User: What surface does this nanobody cover on its target, Immunity protein 53 from Bacteroidota?

Target: MEILDWIQNWFKDNCDGDWEQGEGIQITTLENPGWEIEIDISNTSIANITIDGILNEKSKKDWYGVKIENQRFTASGDAGKLKFLLELFREMIEKIEN

Starting nanobody: EVQLQASGGGLVQAGGSLRLSCAASGSFLSLVAMAWYRQSPGKERELVAKSKGDDSEEADSVKGRFTISNDAAKNTVDLQMNSLKPEDTAVYYCNAQDEYAILDPLINIHVWGQGTQVTVSS

The two are predicted to dock like this:
């Protein structure tokens, strides 16, 4: 399944009348340049998970970071990483659920 | 999905003992470290004891008083707490840790159980 279809379906499946009225999924640009993805994981299958923050930086044009704290998935990366960051979230959801 | 259920807390007098138990469901816990953390009001969650394989690690503040043990057949980790002091009062959280490679360096994933209150009266 293509990542855009996957994230759309995941969002649909998490809508329960309350969750989607919060912060949901936020995708923004960074000054680096880069991308940041923030996903509210409260009331999800991974609500009880945390991840120690990491930063992997090979160069100014090849970097990403991820953490989970306070029931919020936060991932950021360079301008070419948008798809990669969404795939990272998908991999974590699929690994933990199965 | 992986879930951790902590139990065994309660009220006890200083000098007393309690045994906390954590039951895990899910496929990866037999391959990871398990630990107990605690959190007092207004403080950050701190490591109390950790079991990984045959090794154990205890915080300096509880060395000689607390013992962590695991039972892989039952997927449980227990914390035996002896010689309890009022400063041990906290919510205790069971934790399972997996090191997980995803495209790049290993990521430490923590699964948290619901807390169990321990109160030590003077």
């Amino acid at each position: 399944m293509e990542i855009l279809d996957w994230i759309q379906n995941w969002f649909k499946d998490n809508c329960d009348g309350d969750w989607e009225q919060g912060e949901g999924i936020q995708i923004t640009t960074l000054e680096n340049p880069g991308w940041e993805i923030e996903i509210d994981i409260s009331n999800t299958s991974i609500a009880n998970i945390t991840i120690d923050g990491i930063l992997n930086e090979k160069s100014k044009k090849d970097w990403y970071g991820v953490k989970i704290e306070n029931q919020r998935f936060t991932a950021s990366g360079d301008a070419g990483k948008l798809k990669f960051l969404l795939e990272l979230f998908r991999e974590m959801i699929e690994k933990i659920e199965n | 999905e992986v879930q951790l259920q902590a139990s065994g807390g309660g009220l006890v007098q200083a000098g007393g003992s309690l045994r906390l138990s954590c039951a895990a469901s899910g496929s990866f816990l037999s391959l990871v470290a398990m630990a107990w953390y605690r959190q007092s009001p207004g403080k950050e969650r701190e490591l109390v004891a950790k079991s990984k394989g045959d090794d154990s690690e205890e915080a300096d503040s509880v060395k000689g008083r607390f013992t962590i043990s695991n039972d892989a057949a039952k997927n449980t980790v227990d914390l035996q707490m002896n010689s309890l002091k009022p400063e041990d009062t906290a919510v205790y959280y069971c934790n399972a840790q997996d090191e997980y490679a995803i495209l790049d360096p290993l990521i430490n994933i923590h699964v948290w159980g619901q807390g169990t209150q321990v109160t030590v009266s003077s």

Model: It covers target strand residues I49, T50, I51, I54 and N56, loop residues N48 and D52, and a helical face bearing F84, E91 and K95, mostly using its CDR3 loop. Numbering is sequential along each chain, with no antibody scheme. All structures and binding effects here are computed, and only experiments could confirm them.

User: The first trial is I102F. The binder's I102 rests against target E91. What happens?

Model: By the model, the variant is far less likely to bind. It has no reliable placement, perhaps because a rigid ring needs more room than this spot offers.

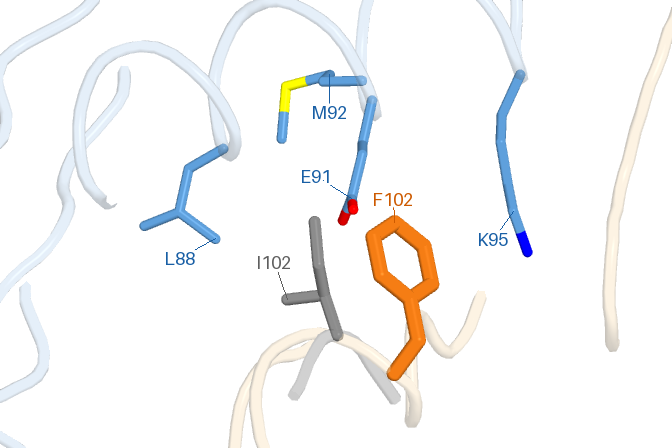
Binder mutation I102F by target L88, E91, M92 and K95, with the old side chain gray, the new one orange and target residues blue. Only one of the repeated predictions is pictured each time, with dashes for its possible hydrogen bonds; the discussion ignores those that don't recur across predictions.

User: What about D104Q? The aspartate only grazes target N56 and Y64.

Model: Predicted binding becomes less likely, and the arrangement is uncertain. Such faint contacts explain little, though aspartate might help shape the loop.

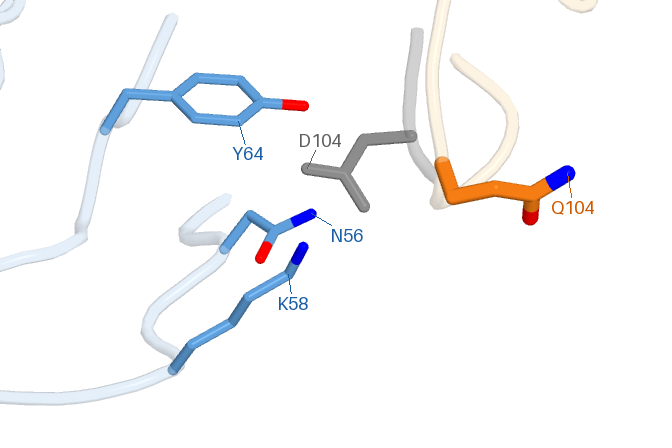
D104Q near target N56, K58 and Y64.

User: Next come D104G, P105D and H110N together. Besides D104's light contacts, P105 lies against target N56, while H110 hydrogen-bonds to D52 and, backbone to backbone, to T50.

Model: The model finds this combination much less likely to bind and cannot settle on a complex. Adding glycine while removing proline may loosen the loop, but no single mutation can be blamed.

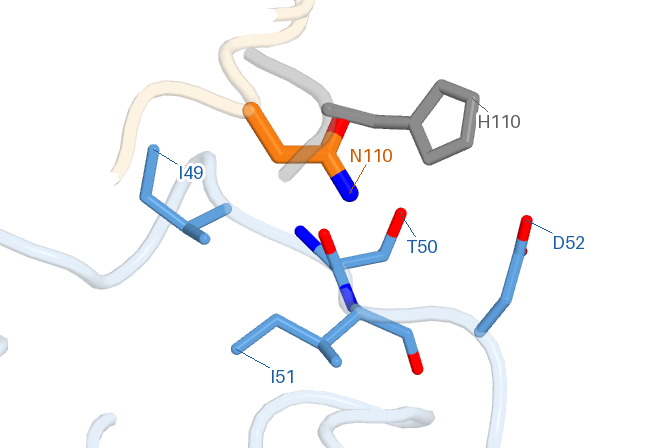
H110N beside target I49, T50, I51 and D52.

User: And L29S, in CDR1? The leucine has no lasting contact with the target.

Model: This one is more likely to bind, by the model, and becomes the working design. Serine makes no lasting contact either, so the contacts leave the gain unexplained.

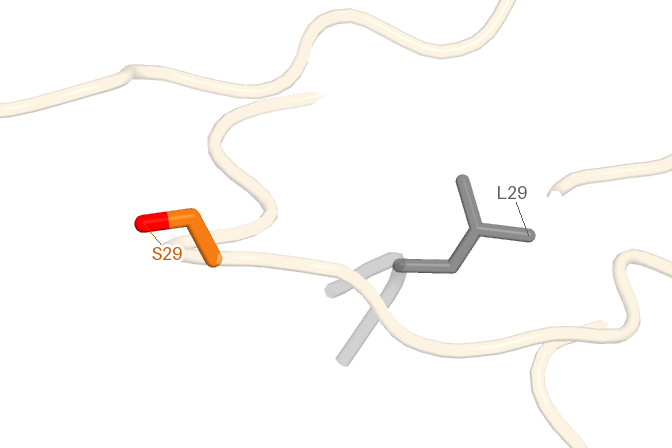
L29S, with no target residue close enough to draw.

User: On that background, what do P105D and H110N do? P105 now sits against target I54, and H110 bonds to T50 and D52.

Model: They raise the predicted likelihood of binding, and both are kept. D105 hydrogen-bonds to target N56 and Y64 and leans on Y64. N110 loses the D52 bond but keeps the backbone bond to T50 and nestles against it.

Nearby, binder L103 trades contact with Y64 for packing and a backbone bond with E91, I109 reaches target I96, and D104 loses a backbone bond to N56. Aspartate plausibly suits the two hydrogen-bond donors, though the mutations share the credit. Their earlier failure may reflect D104G or the absence of L29S.

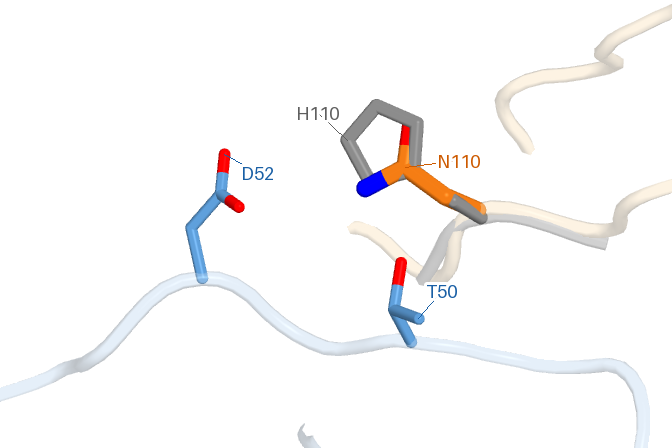
H110N with target T50 and D52.

User: How does L103M fare? L103 touches target F84, E87, L88 and E91, with that backbone bond to E91.

Model: Binding is more likely again in the model, so M103 joins the working design. Its partners are unchanged; flexible methionine may simply fit the helix surface more closely.

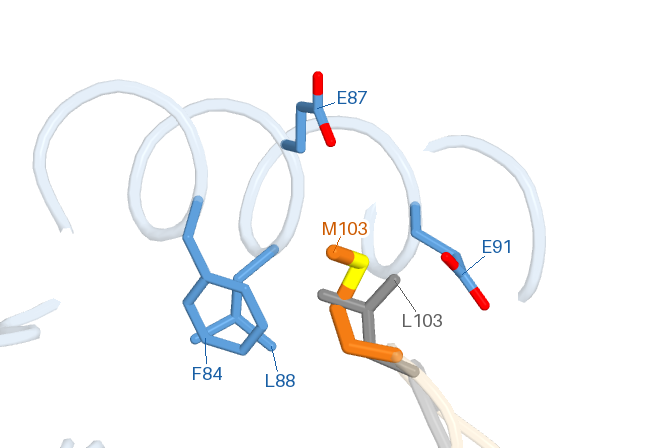
L103M against target F84, E87, L88 and E91.

User: Now Y100V, A101G and I107N. Y100 lies on target K95 and I96, A101's backbone bonds to K95, and I107 covers I51 and I54.

Model: The modelled chance of binding drops sharply, and no dependable complex emerges. Losing a ring, loosening the backbone and putting an amide on a greasy patch could each contribute.

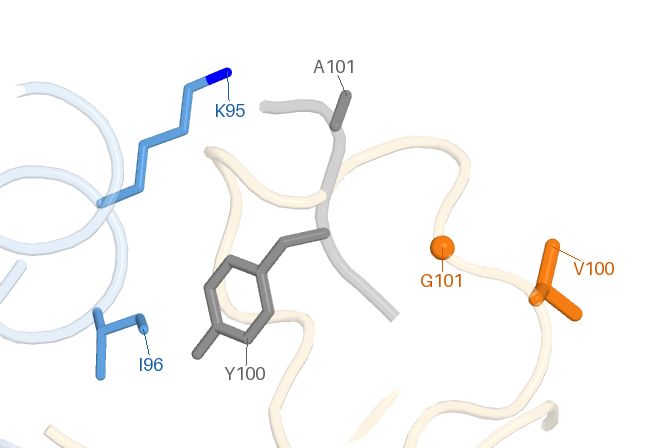
Y100V and A101G near target K95 and I96.

User: What of Y100T, D105M and I109R? Y100 meets target K95 and I96, D105 bonds to N56 and Y64, and I109 contacts I49, I51 and I96.

Model: That variant is far less likely to bind, by the model, and its position is unresolved. Threonine offers less surface, methionine cannot replace aspartate's bonds, and arginine brings charge among isoleucines. Any of these might be responsible.

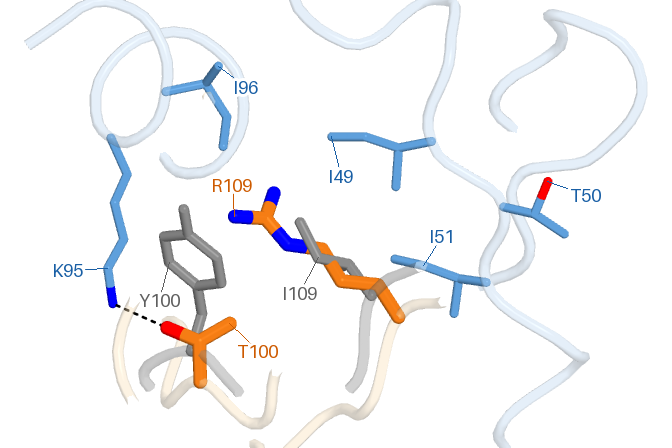
I109R and Y100T by target I49, T50, I51, K95 and I96.

User: Suppose I102F is made in the current working design, where I102 touches both target E91 and M92?

Model: Once more, the model makes binding much less likely and gives no trustworthy placement. The same result on two backgrounds suggests the ring itself fits poorly.

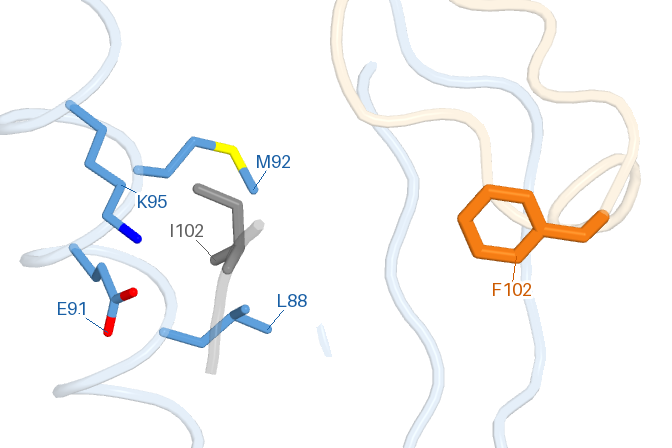
I102F beside target L88, E91, M92 and K95.

User: Then S27W, D105F and I107V? S27 has no regular target partner, D105 bonds to N56 and Y64, and I107 rests on I51 and I54.

Model: Predicted binding becomes far less likely, with no clear docking. Phenylalanine forfeits the side-chain hydrogen bonds and valine shortens a hydrophobic contact, but their effects cannot be separated from tryptophan's.

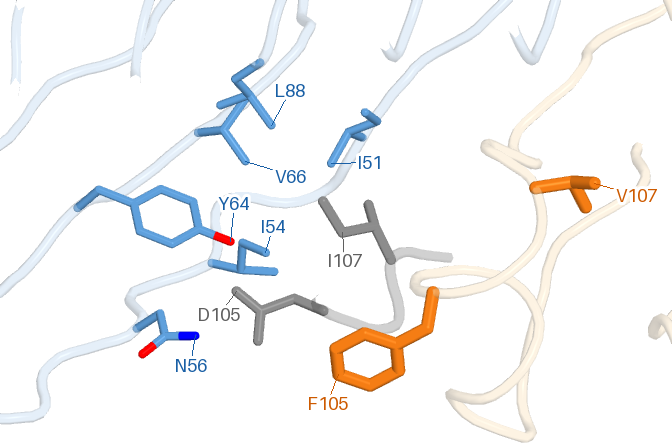
D105F and I107V near target I51, I54, N56 and Y64.

User: What does I102L do to the spot against target E91 and M92?

Model: It leaves the nanobody less likely to bind, by the model. Leucine keeps both partners and adds L88, so the contacts alone do not explain the loss. Its different branching may suit this loop less well.

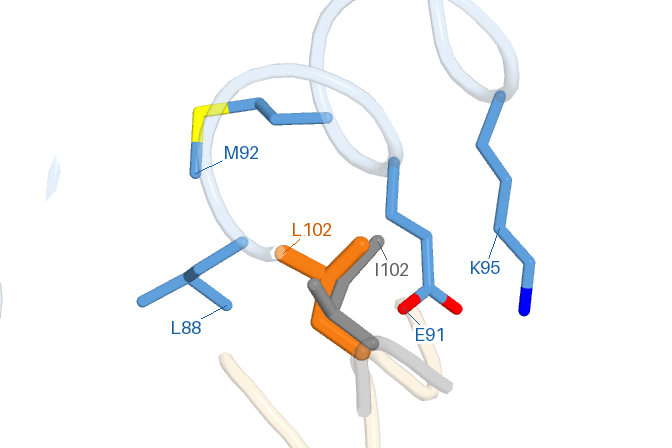
I102L with target L88, E91, M92 and K95.

User: Consider Y100K, I107F and N110D. Y100 contacts target K95 and I96, I107 contacts I51 and I54, and N110 lies along T50, bonded through the backbone.

Model: The model rates this much less likely to bind and cannot place it with confidence. Lysine near target K95 and aspartate near D52 could face repulsion, and phenylalanine could crowd the strands.

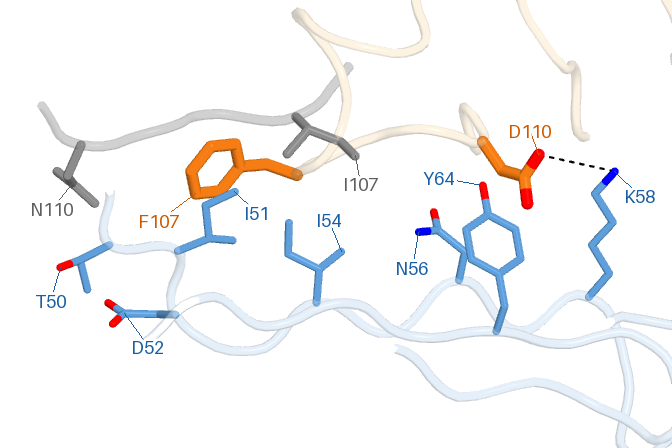
I107F and N110D by target T50, I51, D52 and I54.

User: And I107L alone, where isoleucine meets target I51 and I54?

Model: The predicted likelihood of binding falls steeply, leaving no convincing complex. Leucine matches isoleucine in size and greasiness, so shape probably matters here. That fits the variants carrying asparagine, valine or phenylalanine, although they had other mutations too.

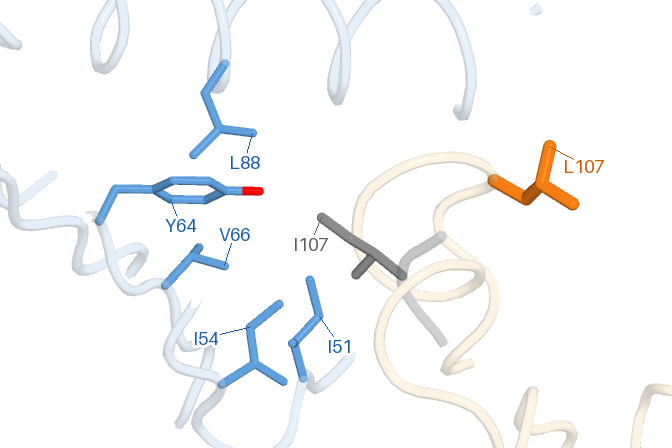
I107L near target I51, I54, Y64, V66 and L88.

User: What about Y100W, I102L and N108M? Y100 sits on target K95 and I96, I102 on E91 and M92, and N108 just brushes I51.

Model: Together they make binding more likely, by the model, and all three enter the working design. W100 spans target I49, M92, K95 and I96, L102 adds L88, and M108 still only brushes I51. Binder V2 gains contact with I96 and S29 bonds to K95, while A101 loses its K95 bond and I109 leaves I96.

Tryptophan's broad ring bridging strand and helix is a plausible cause, especially since I102L alone was unfavorable, but no variant isolates it.

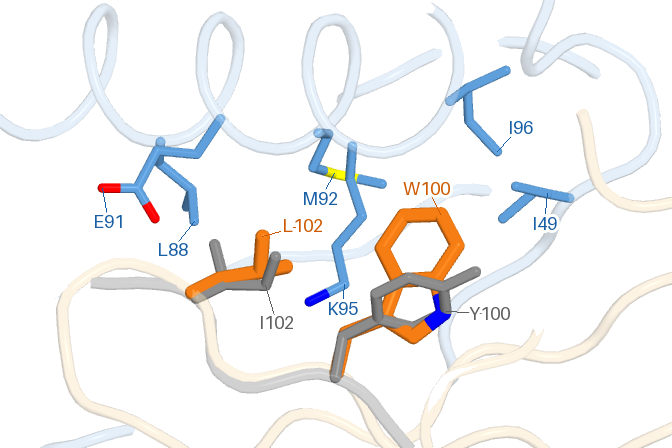
I102L and Y100W against target I49, L88, E91, M92, K95 and I96.

User: How about L102K? L102 touches target L88, E91 and M92.

Model: The lysine variant is less likely to bind in the model. K102 keeps L88 and forms a salt bridge with E91, but loses M92. Binder D98 pairs with K95, and V2 gains a backbone bond to I96. However, W100 gives up I49 and I96 for L88, and M103 loses E87. The new polar contacts apparently do not repay the disturbed packing.

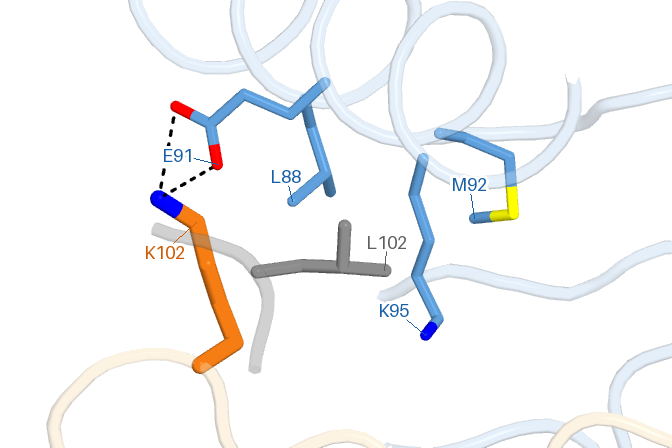
L102K by target L88, E91, M92 and K95.

User: And L106W, where the leucine makes no consistent target contact?

Model: By the model, binding is about as likely as before, so L106 stays. Tryptophan finds no consistent partner either, suggesting this side chain lies outside the interface.

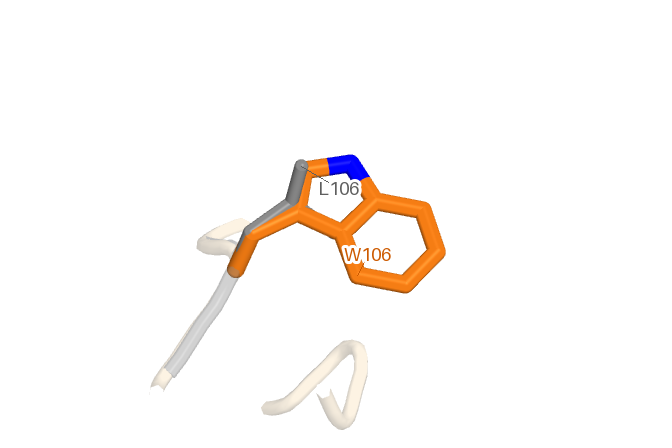
L106W, with no target residue near enough to show.

User: Which design is best overall, and what does this target want?

Model: The best carries L29S, Y100W, I102L, L103M, P105D, N108M and H110N. It has a confidently predicted interface and, by the model, is far more likely to bind than the start.

Final nanobody: EVQLQASGGGLVQAGGSLRLSCAASGSFSSLVAMAWYRQSPGKERELVAKSKGDDSEEADSVKGRFTISNDAAKNTVDLQMNSLKPEDTAVYYCNAQDEWALMDDLIMINVWGQGTQVTVSS

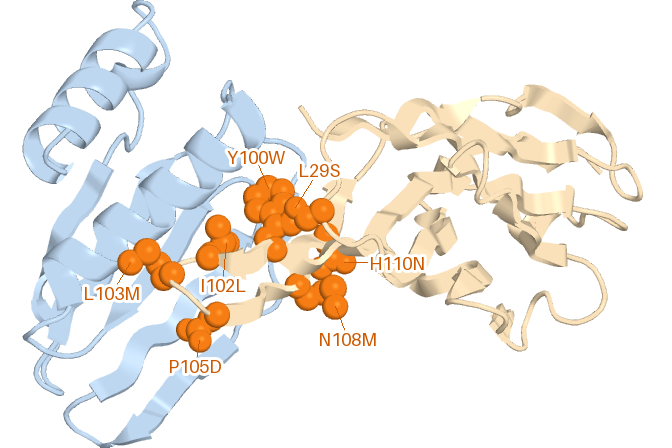
The whole final complex, with the target pale blue, the binder pale orange and side chains that differ from the start as orange spheres.

The predictions favor a hydrophobic CDR3 spanning the target's helix and strands. That means a large aromatic at binder position 100 over target I49, M92, K95 and I96, isoleucine or (alongside W100 and M108) leucine at 102, and methionine at 103 by F84 and L88. Isoleucines at 107 and 109 cover target I49, I51 and I54.

Polar anchors complete the predicted interface: binder D105 bonds to target N56 and Y64, S29 to K95, and the backbones of N110, W112 and E1 to T50, N48 and I96, respectively. The predictions disfavor phenylalanine or lysine at 102, glutamine at 104 and even leucine at 107. Less certainly, since these came in combinations, they discourage small or charged residues at 100, hydrophobic replacements for D105 and arginine at 109.